Biochemist: The target is Lov protein, from Roseobacteraceae.
Its sequence is MTTEIPQPIRDFFDGSQVALTLSDPRQKDDPLVLANDAFLRMTGYDLSEIGNRNCRFLQGDRAQDSVRKTLRGDFAAGRDSRVVVTNYRKSGEAFDNFLYIFTIFDRSGAPLWRIGSQFEIPRVDRAAGFESHAAQLQDGLEKLNDSLDVARQRQIDLSEMVGLTVRDLLRARLDNLRHAA
The starting binder is GYQEILKRIEKHLERIEEILNELKEQLAKIEKFAKAGSKFAKVQAKNLKEFIDHGEEVLEELKEALAEL

This is the structural model for those sequences.
Amino acid sequence: MTTEIPQPIRDFFDGSQVALTLSDPRQKDDPLVLANDAFLRMTGYDLSEIGNRNCRFLQGDRAQDSVRKTLRGDFAAGRDSRVVVTNYRKSGEAFDNFLYIFTIFDRSGAPLWRIGSQFEIPRVDRAAGFESHAAQLQDGLEKLNDSLDVARQRQIDLSEMVGLTVRDLLRARLDNLRHAA
Amino acid sequence: GYQEILKRIEKHLERIEEILNELKEQLAKIEKFAKAGSKFAKVQAKNLKEFIDHGEEVLEELKEALAEL
Repeated sequence: MTTEIPQPIRDFFDGSQVALTLSDPRQKDDPLVLANDAFLRMTGYDLSEIGNRNCRFLQGDRAQDSVRKTLRGDFAAGRDSRVVVTNYRKSGEAFDNFLYIFTIFDRSGAPLWRIGSQFEIPRVDRAAGFESHAAQLQDGLEKLNDSLDVARQRQIDLSEMVGLTVRDLLRARLDNLRHAA
Repeated sequence: GYQEILKRIEKHLERIEEILNELKEQLAKIEKFAKAGSKFAKVQAKNLKEFIDHGEEVLEELKEALAEL
């Protein structure tokens, strides 16, 4: 029942600075079967602590129903999924994670692997910024907040483009392997 | 097919580079507030700079991965 992870996937994961996970949708509850060093550094977990668990454990006791519903709907429709989710490092520190998940299908069209690309999006404490410095800037608070809003959206956009690129690179590598055989 | 995938990757890499340039523009705007004494803006500029640096490293990695195809 166990399918070995293709070497092109292992090679891509091992060298990448993108935080990456691999899940097995053929097993109950899509358990993690691989994670690279970038993911382990981002989350603070060891590989031995995360194997055979669904990635939702990073949400702690506050797992978001909307995230679960979005992922479930996308998986059922065969779509890629993209969400910003609050995760917690092993230390307990909260962070925003842009998660891009795509599926590798077998020749029959059944899900074979799910790959997650993760990008940490820095959090902004707007209340602290407003209280601390608003009066010191001429018309500046609006302009500062506008720049922060644009930056956050562009960070999300970049994270999505990275996920799409990882998807297409891995698909091309798998296609090359098939043609070389 | 395969050629379509390669063309999409090239377009994605171009878009990533565009986004990084746009983020650098926002960093410069935020840095003006940091230079004016805003400790809050200093933190935000540092966080954005780190994100941009990581994005630049990822961009170079992805370009290399494309070249290996």
Everything here, structures and binding effects alike, is computed; no laboratory measurement stands behind it. First candidate: F40L, on the binder's second helix. Better, worse or a tie?

Structural biologist: Better, by prediction. Phe40 packs against the target's Val124, Gly129, His133, Leu144 and Leu148. Leu40 is modelled against Asp125, Arg126 and Ala127 instead, and Glu22 loses its packing on Arg154. Those contacts don't explain the gain; perhaps a smaller greasy side chain simply fits more easily here. Leu40 joins the working design.

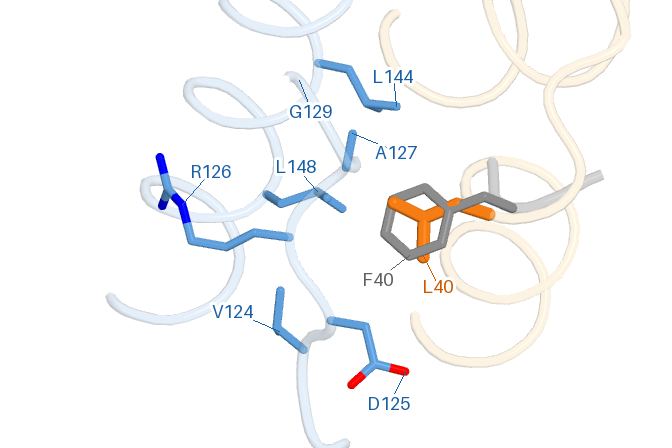
Close-up of F40L, with the old side chain in gray, the new one in orange and target residues, including Val124, Arg126, Leu144 and Leu148, in blue. These views use one predicted model apiece and draw its polar contacts as dashes; a bond that most other predictions lack is treated as absent in the text.

Biochemist: Now I19V, on the first helix. Does it strengthen the binding of the binder to the target?

Structural biologist: No, binding is predicted to stay about the same. Ile19 packs on the target's Arg154, Asp157 and Leu158; Val19 keeps Arg154 and Leu158 but gives up Asp157. Both side chains are greasy and branched, so losing one carbon probably costs little. The working design keeps Ile19.

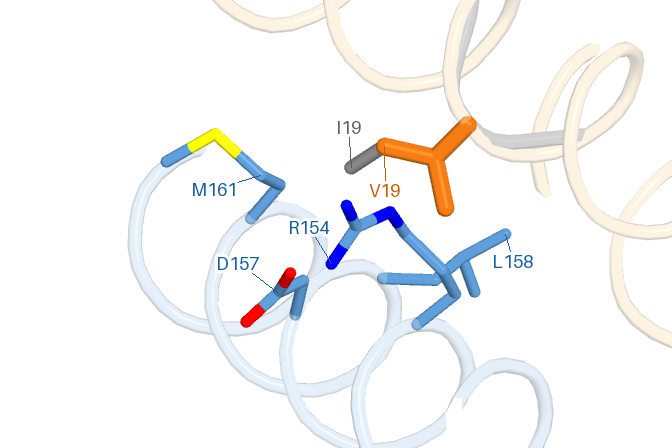
Close-up of I19V beside the target's Arg154, Asp157, Leu158 and Met161.

Biochemist: Assume I19V returns together with Q44E, E57A and L62F, the last three on the second helix. Is binding predicted to drop?

Structural biologist: No, it's predicted to rise. The largest contact change is at position 62. Leu62 packs on the target's Thr165 and Leu169; Phe62 also reaches Val18, Val162 and Val166. Glu44 packs on Val124 as well as Leu148. Residue 57 bonds to Gln17 through its own backbone, so that hydrogen bond survives the change to alanine. Val19 again loses Asp157. The wider greasy contact of Phe62 may help, but the four substitutions are tested together, so none can claim the credit. All four enter the working design.

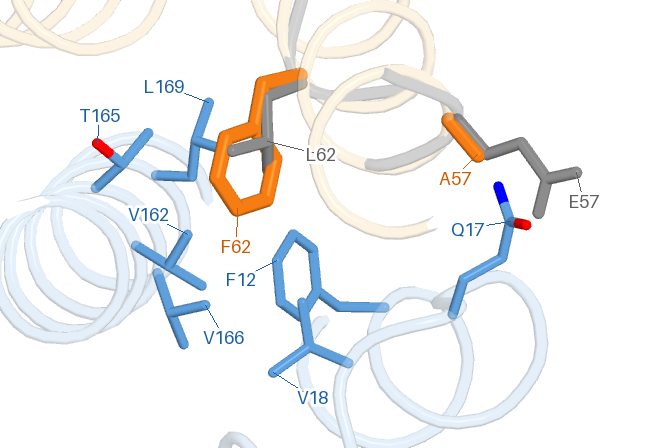
Close-up of L62F and E57A near the target's Gln17, Val18, Val162, Val166 and Leu169.

Biochemist: If the working design carried Y2F, near the start of the first helix, would its binding get stronger?

Structural biologist: No, it is expected to stay about the same. Tyr2 packs on the target's Ala172, Asp175 and Asn176 and hydrogen-bonds to Asn176. Phe2 has no hydroxyl, so the bond goes, along with the Asp175 contact; the packing on Ala172 and Asn176 remains. That polar contact seems to add little here. Tyr2 stays.

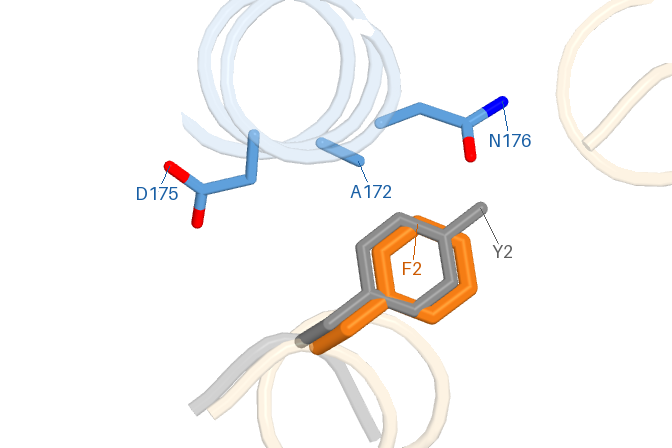
Close-up of Y2F beside the target's Ala172, Asp175 and Asn176.

Biochemist: Next, L40Q, E44A, F51E and L69R together. Can you tell me whether binding gets worse or better?

Structural biologist: Worse, most likely, according to the prediction. Phe51 sits among the target's Phe119, Ile121, Pro122, Gln155 and Leu158; Glu51 keeps only Phe119 and Gln155. Gln40 trades Gly129, Leu144 and Leu148 for Ala127, Ala44 loses Leu148, and Arg69 gives up Ala172 and Arg173 for a faint touch on Asn176. A charge placed in the greasy surroundings of residue 51 is a plausible culprit, though the group can't isolate it. None of the four is kept.

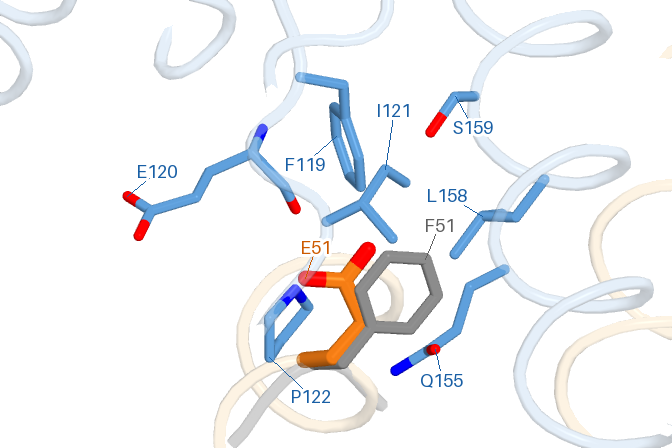
Close-up of F51E among the target's Phe119, Ile121, Pro122, Gln155 and Leu158.

Biochemist: Another candidate combines K7N and K24R on the first helix with K49Q and H54K on the second. Better, worse or a tie?

Structural biologist: A predicted tie. Residues 7, 24 and 49 have no steady contact with the target before or after. His54 packs on the target's Phe119, and its side chain bonds to the backbone of Gln17; Lys54 keeps the packing but not the bond. Val58 also loses its contact with Gln17. Three of these positions probably matter little because they don't meet the target. The working design is unchanged.

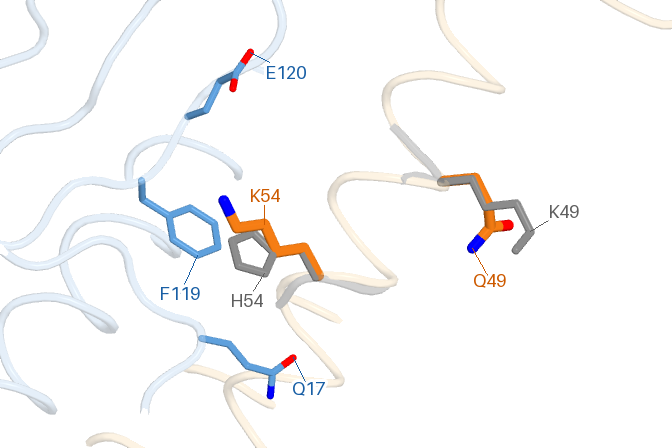
Close-up of H54K and K49Q, with the target's Gln17, Phe119 and Glu120.

Biochemist: Does the set Y2N, I9M, F51W and E61R strengthen binding?

Structural biologist: No, binding is predicted to get weaker. Asn2 only grazes the target's Asn176, while Met9 keeps Ile9's packing on Asp168 and Leu169. Trp51 loses Ile121 but gains a hydrogen bond to the backbone of Glu120. Glu61 packs on and bonds to Ser16, and also bonds to the backbone of Gln17; Arg61 replaces all of that with a bond to the backbone of Gly15. The lost contacts at 2 and 61 may contribute, but the blame can't be divided. All four are dropped.

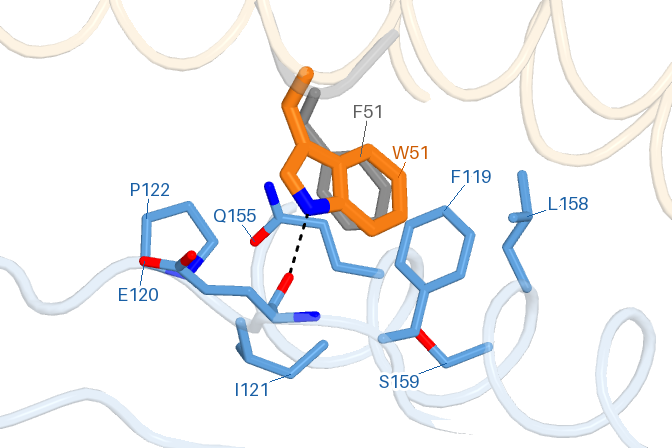
Close-up of F51W among the target's Phe119, Glu120, Pro122, Gln155 and Leu158.

Biochemist: Assume V58Q alone, on the second helix. Is binding predicted to drop?

Structural biologist: Yes, and by a large margin. Val58 packs on the target's Gln17, Val18 and Val162; Gln58 keeps only Val18. Nearby, His54 and the backbone of Ala57 both lose their hydrogen bonds to Gln17. A new backbone bond from Lys39 to Glu131 doesn't make up for it. The likely reason is a polar side chain replacing a greasy one at a buried contact. Because this is a single substitution, the predicted loss belongs to it. Val58 stays.

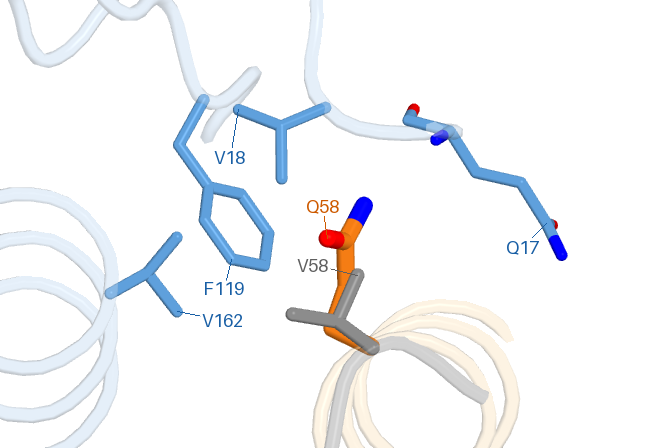
Close-up of V58Q beside the target's Gln17, Val18, Phe119 and Val162.

Biochemist: If the binder carried Y2R, would its binding get stronger?

Structural biologist: No, the prediction has it staying about the same. Arg2 keeps the hydrogen bond to the target's Asn176 but loses the packing on Ala172, Asp175 and Asn176. Phe2 does the reverse, keeping some packing without the bond, and also ties. This edge position seems tolerant. Tyr2 remains.

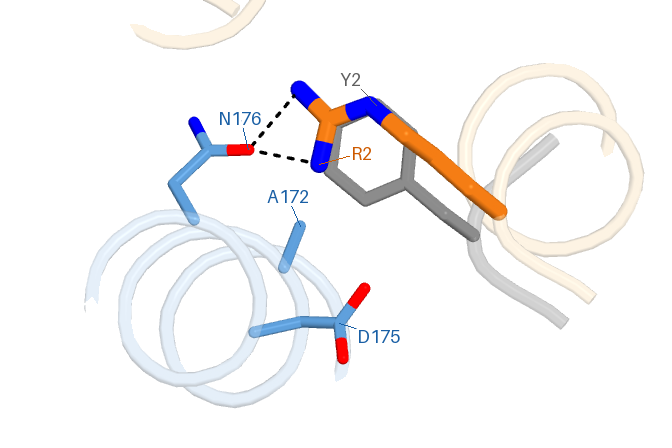
Close-up of Y2R beside the target's Ala172, Asp175 and Asn176.

Biochemist: Take Y2F, K7E, V19I and A57E together. Does binding get worse or better?

Structural biologist: Most likely neither, the model suggests. Phe2 again loses the bond to the target's Asn176, and residue 7 still meets nothing. Ile19 regains Asp157 beside Arg154 and Leu158. Glu57 keeps the backbone bond to Gln17. His54 now packs on Gln17 rather than bonding to its backbone, and Val58 loses its contact there. The gains and losses are small and may offset one another. Nothing is carried forward.

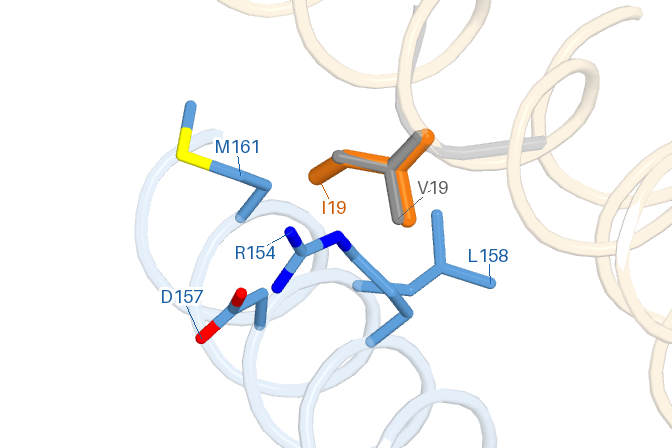
Close-up of V19I beside the target's Arg154, Asp157, Leu158 and Met161.

Biochemist: I30M, on the first helix: better, worse or a tie?

Structural biologist: A tie, as predicted. Ile30 packs on the target's Leu144, Ser147 and Leu148, and Met30 holds only Leu148. Elsewhere, Arg15 gains a salt bridge with Asp157 and Leu48 loses Gln155. Methionine is still greasy, which may be enough here. Ile30 stays.

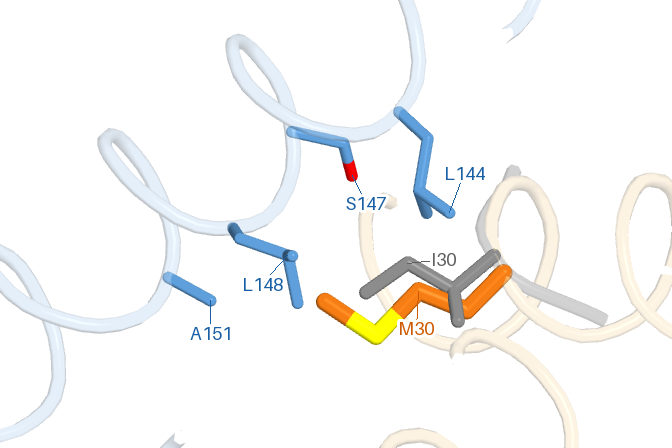
Close-up of I30M beside the target's Leu144, Ser147, Leu148 and Ala151.

Biochemist: Does N21E, also on the first helix, strengthen binding?

Structural biologist: No, binding is expected to stay about the same. Neither Asn21 nor Glu21 makes a steady contact with the target, so the new charge has no close partner to help or offend. Asn21 stays.

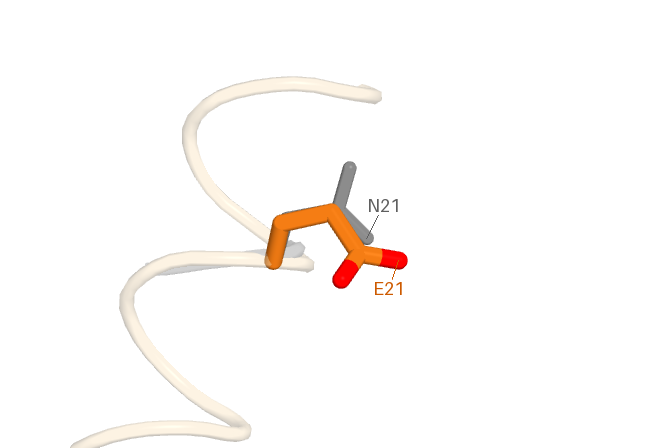
Close-up of N21E, where no target residue is close enough to be drawn.

Biochemist: Assume Y2F, L13N, R15Q and K29R, all on the first helix. Is binding predicted to drop?

Structural biologist: No, it's predicted to stay level. Phe2 keeps only the target's Ala172. Residues 13 and 29 lightly touch Thr165 and Ser147, whichever side chain they carry. Gln15 still packs on Met161 and no longer sets a positive charge near Arg154. Against that, His12 loses Met161 and its bond to Asp168, and Glu22 loses its packing on Arg154. Relief of the charge clash may offset some losses, but the group can't show it. The working design stands.

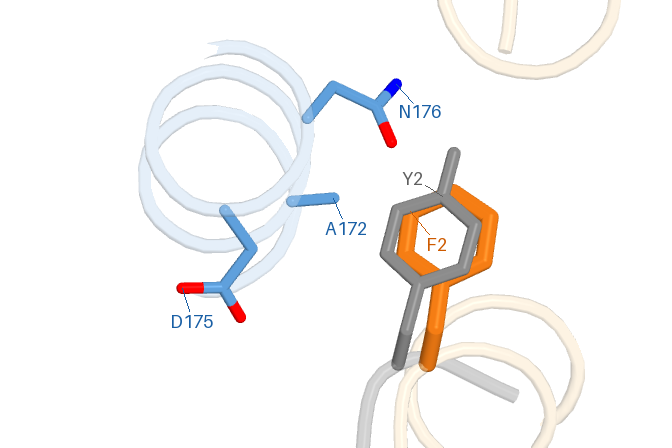
Close-up of Y2F, made alongside other substitutions, with the target's Ala172, Asp175 and Asn176.

Biochemist: If the binder carried H12N, V19T, L40Y and A65V, would its binding get stronger?

Structural biologist: No, it is predicted to weaken instead. Tyr40 actually gains contacts, adding Val124, His133 and Leu141 to Leu40's set, plus a hydrogen bond to the target's Asn145. Val65 adds Phe12, and Thr19 adds Met161. Asn12, however, only brushes Met161, Leu164 and Thr165, where His12 packs firmly and also bonds to Asp168. That loss may outweigh the gains, though the substitutions aren't separated. More contacts don't guarantee a better prediction. All four are set aside.

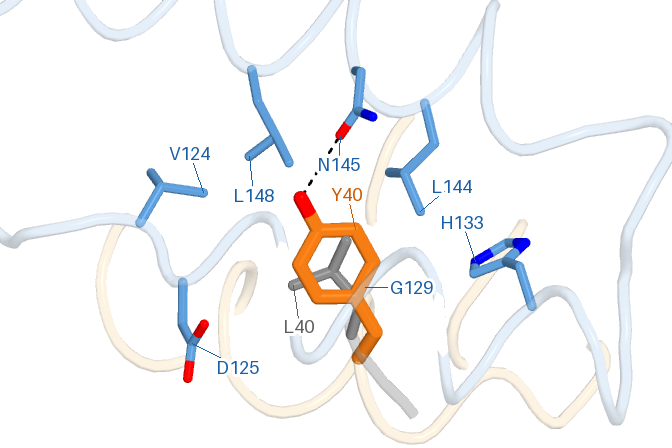
Close-up of L40Y beside the target's Val124, Gly129, His133, Leu144, Asn145 and Leu148.

Biochemist: Can you tell me whether I5E, R15M, A41G and F62E together make binding worse or better?

Structural biologist: Most likely neither, on the computed evidence. Glu5 loses the packing on the target's Asp168 and sits near Asp175, a like charge. Met15 keeps Met161 and sheds the positive charge near Arg154. Gly41 scarcely meets Leu144. Glu62 keeps Thr165 and Leu169 but loses Val18, Val162 and Val166. I would expect that to hurt, and the contacts don't explain the tie. It does weaken any claim that Phe62 is essential. The working design keeps its residues.

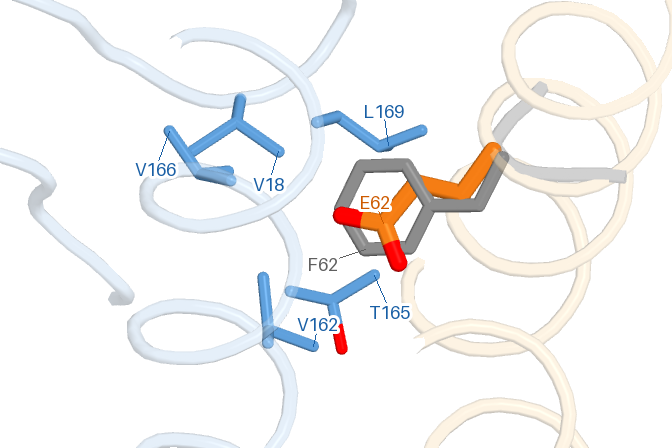
Close-up of F62E beside the target's Val18, Val162, Thr165, Val166 and Leu169.

Biochemist: E22D, on the first helix: better, worse or a tie?

Structural biologist: A tie, by prediction. Glu22 and Asp22 both pack on the target's Arg154 and form a salt bridge with it. The negative charge is preserved, which probably matters more than the side chain's length. Glu22 stays.

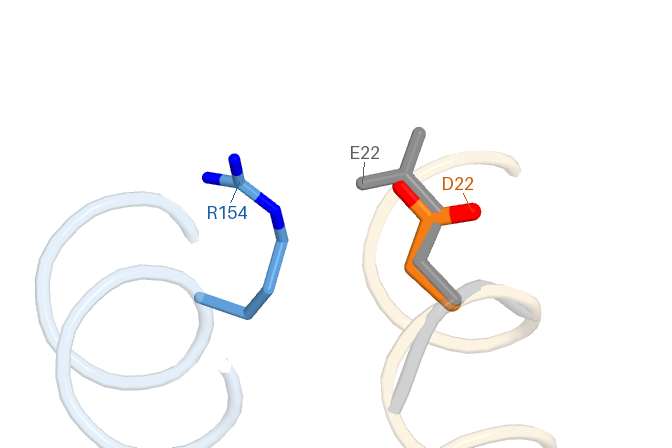
Close-up of E22D beside the target's Arg154.

Biochemist: Does the combination of I16M, V19I, F51Y and A57E strengthen binding?

Structural biologist: No, binding is predicted to stay about the same. Met16 keeps the target's Leu158 and Met161, Ile19 regains Asp157, and Glu57 keeps its backbone bond to Gln17. Tyr51 loses Ile121 but gains hydrogen bonds to Ser159 and the backbone of Gln155. His54 trades its bond to Gln17's backbone for packing, and Val58 loses Gln17. Tyr51 remains aromatic, which may be why the site tolerates it. None is adopted.

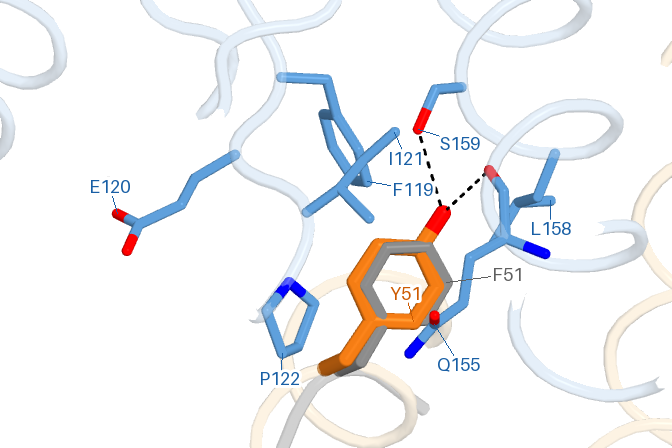
Close-up of F51Y among the target's Phe119, Ile121, Pro122, Gln155, Leu158 and Ser159.

Biochemist: Assume K29Q, on the first helix. Is binding predicted to drop?

Structural biologist: No, it's predicted to stay level. Lys29 and Gln29 both make only a slight contact with the target's Ser147, so removing the positive charge probably changes little. Lys29 stays.

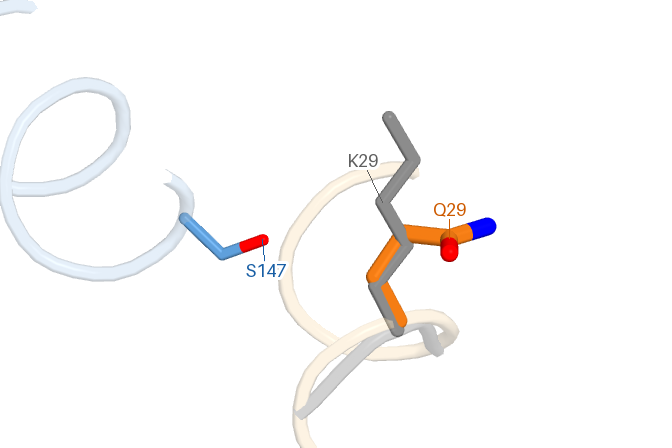
Close-up of K29Q beside the target's Ser147.

Biochemist: So which design is the overall best?

Structural biologist: The one carrying F40L, I19V, Q44E, E57A and L62F, which is predicted to bind better than the start.
Its sequence is GYQEILKRIEKHLERIEEVLNELKEQLAKIEKFAKAGSKLAKVEAKNLKEFIDHGEAVLEEFKEALAEL

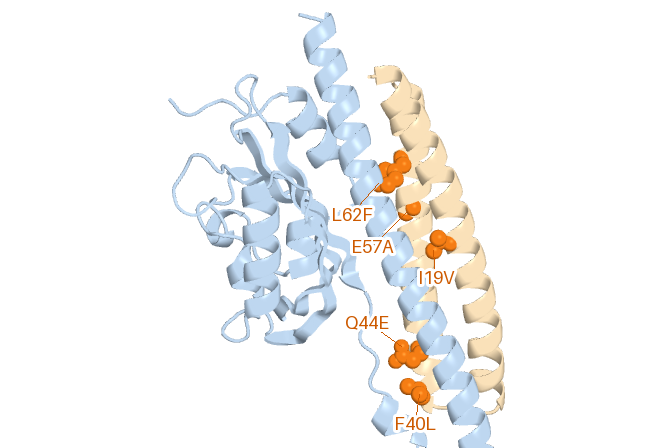
The whole final complex, target in pale blue and binder in pale orange, with the side chains that differ from the start as orange spheres.

Biochemist: What does this target want from a binder?

Structural biologist: The predictions favor a greasy stripe along both helices, with polar contacts at its borders. Position 58 is the clearest case: keep valine against the target's Gln17, Val18 and Val162, and avoid glutamine. At 51, favor an aromatic. Phenylalanine is the safe choice, tyrosine is tolerated in a group, and the groups with glutamate or tryptophan do worse, though neither is tested alone. At 40, leucine is favored over phenylalanine, and the groups with glutamine or tyrosine there do worse.

Positions 16, 19 and 30 accept modest swaps between greasy side chains. Phe62 offers broad greasy contact, but its own contribution remains unproven. For polar contacts, keep a negative charge at 22 facing the target's Arg154. Keeping His12 and Glu61 is prudent, since the groups that replace them with asparagine and arginine, respectively, do worse. Position 2 tolerates phenylalanine or arginine, and 21 and 29 are freer still, so they are better places to adjust other properties than to seek affinity. Above all, avoid putting polar groups into the greasy core, and don't judge a substitution by its number of contacts alone.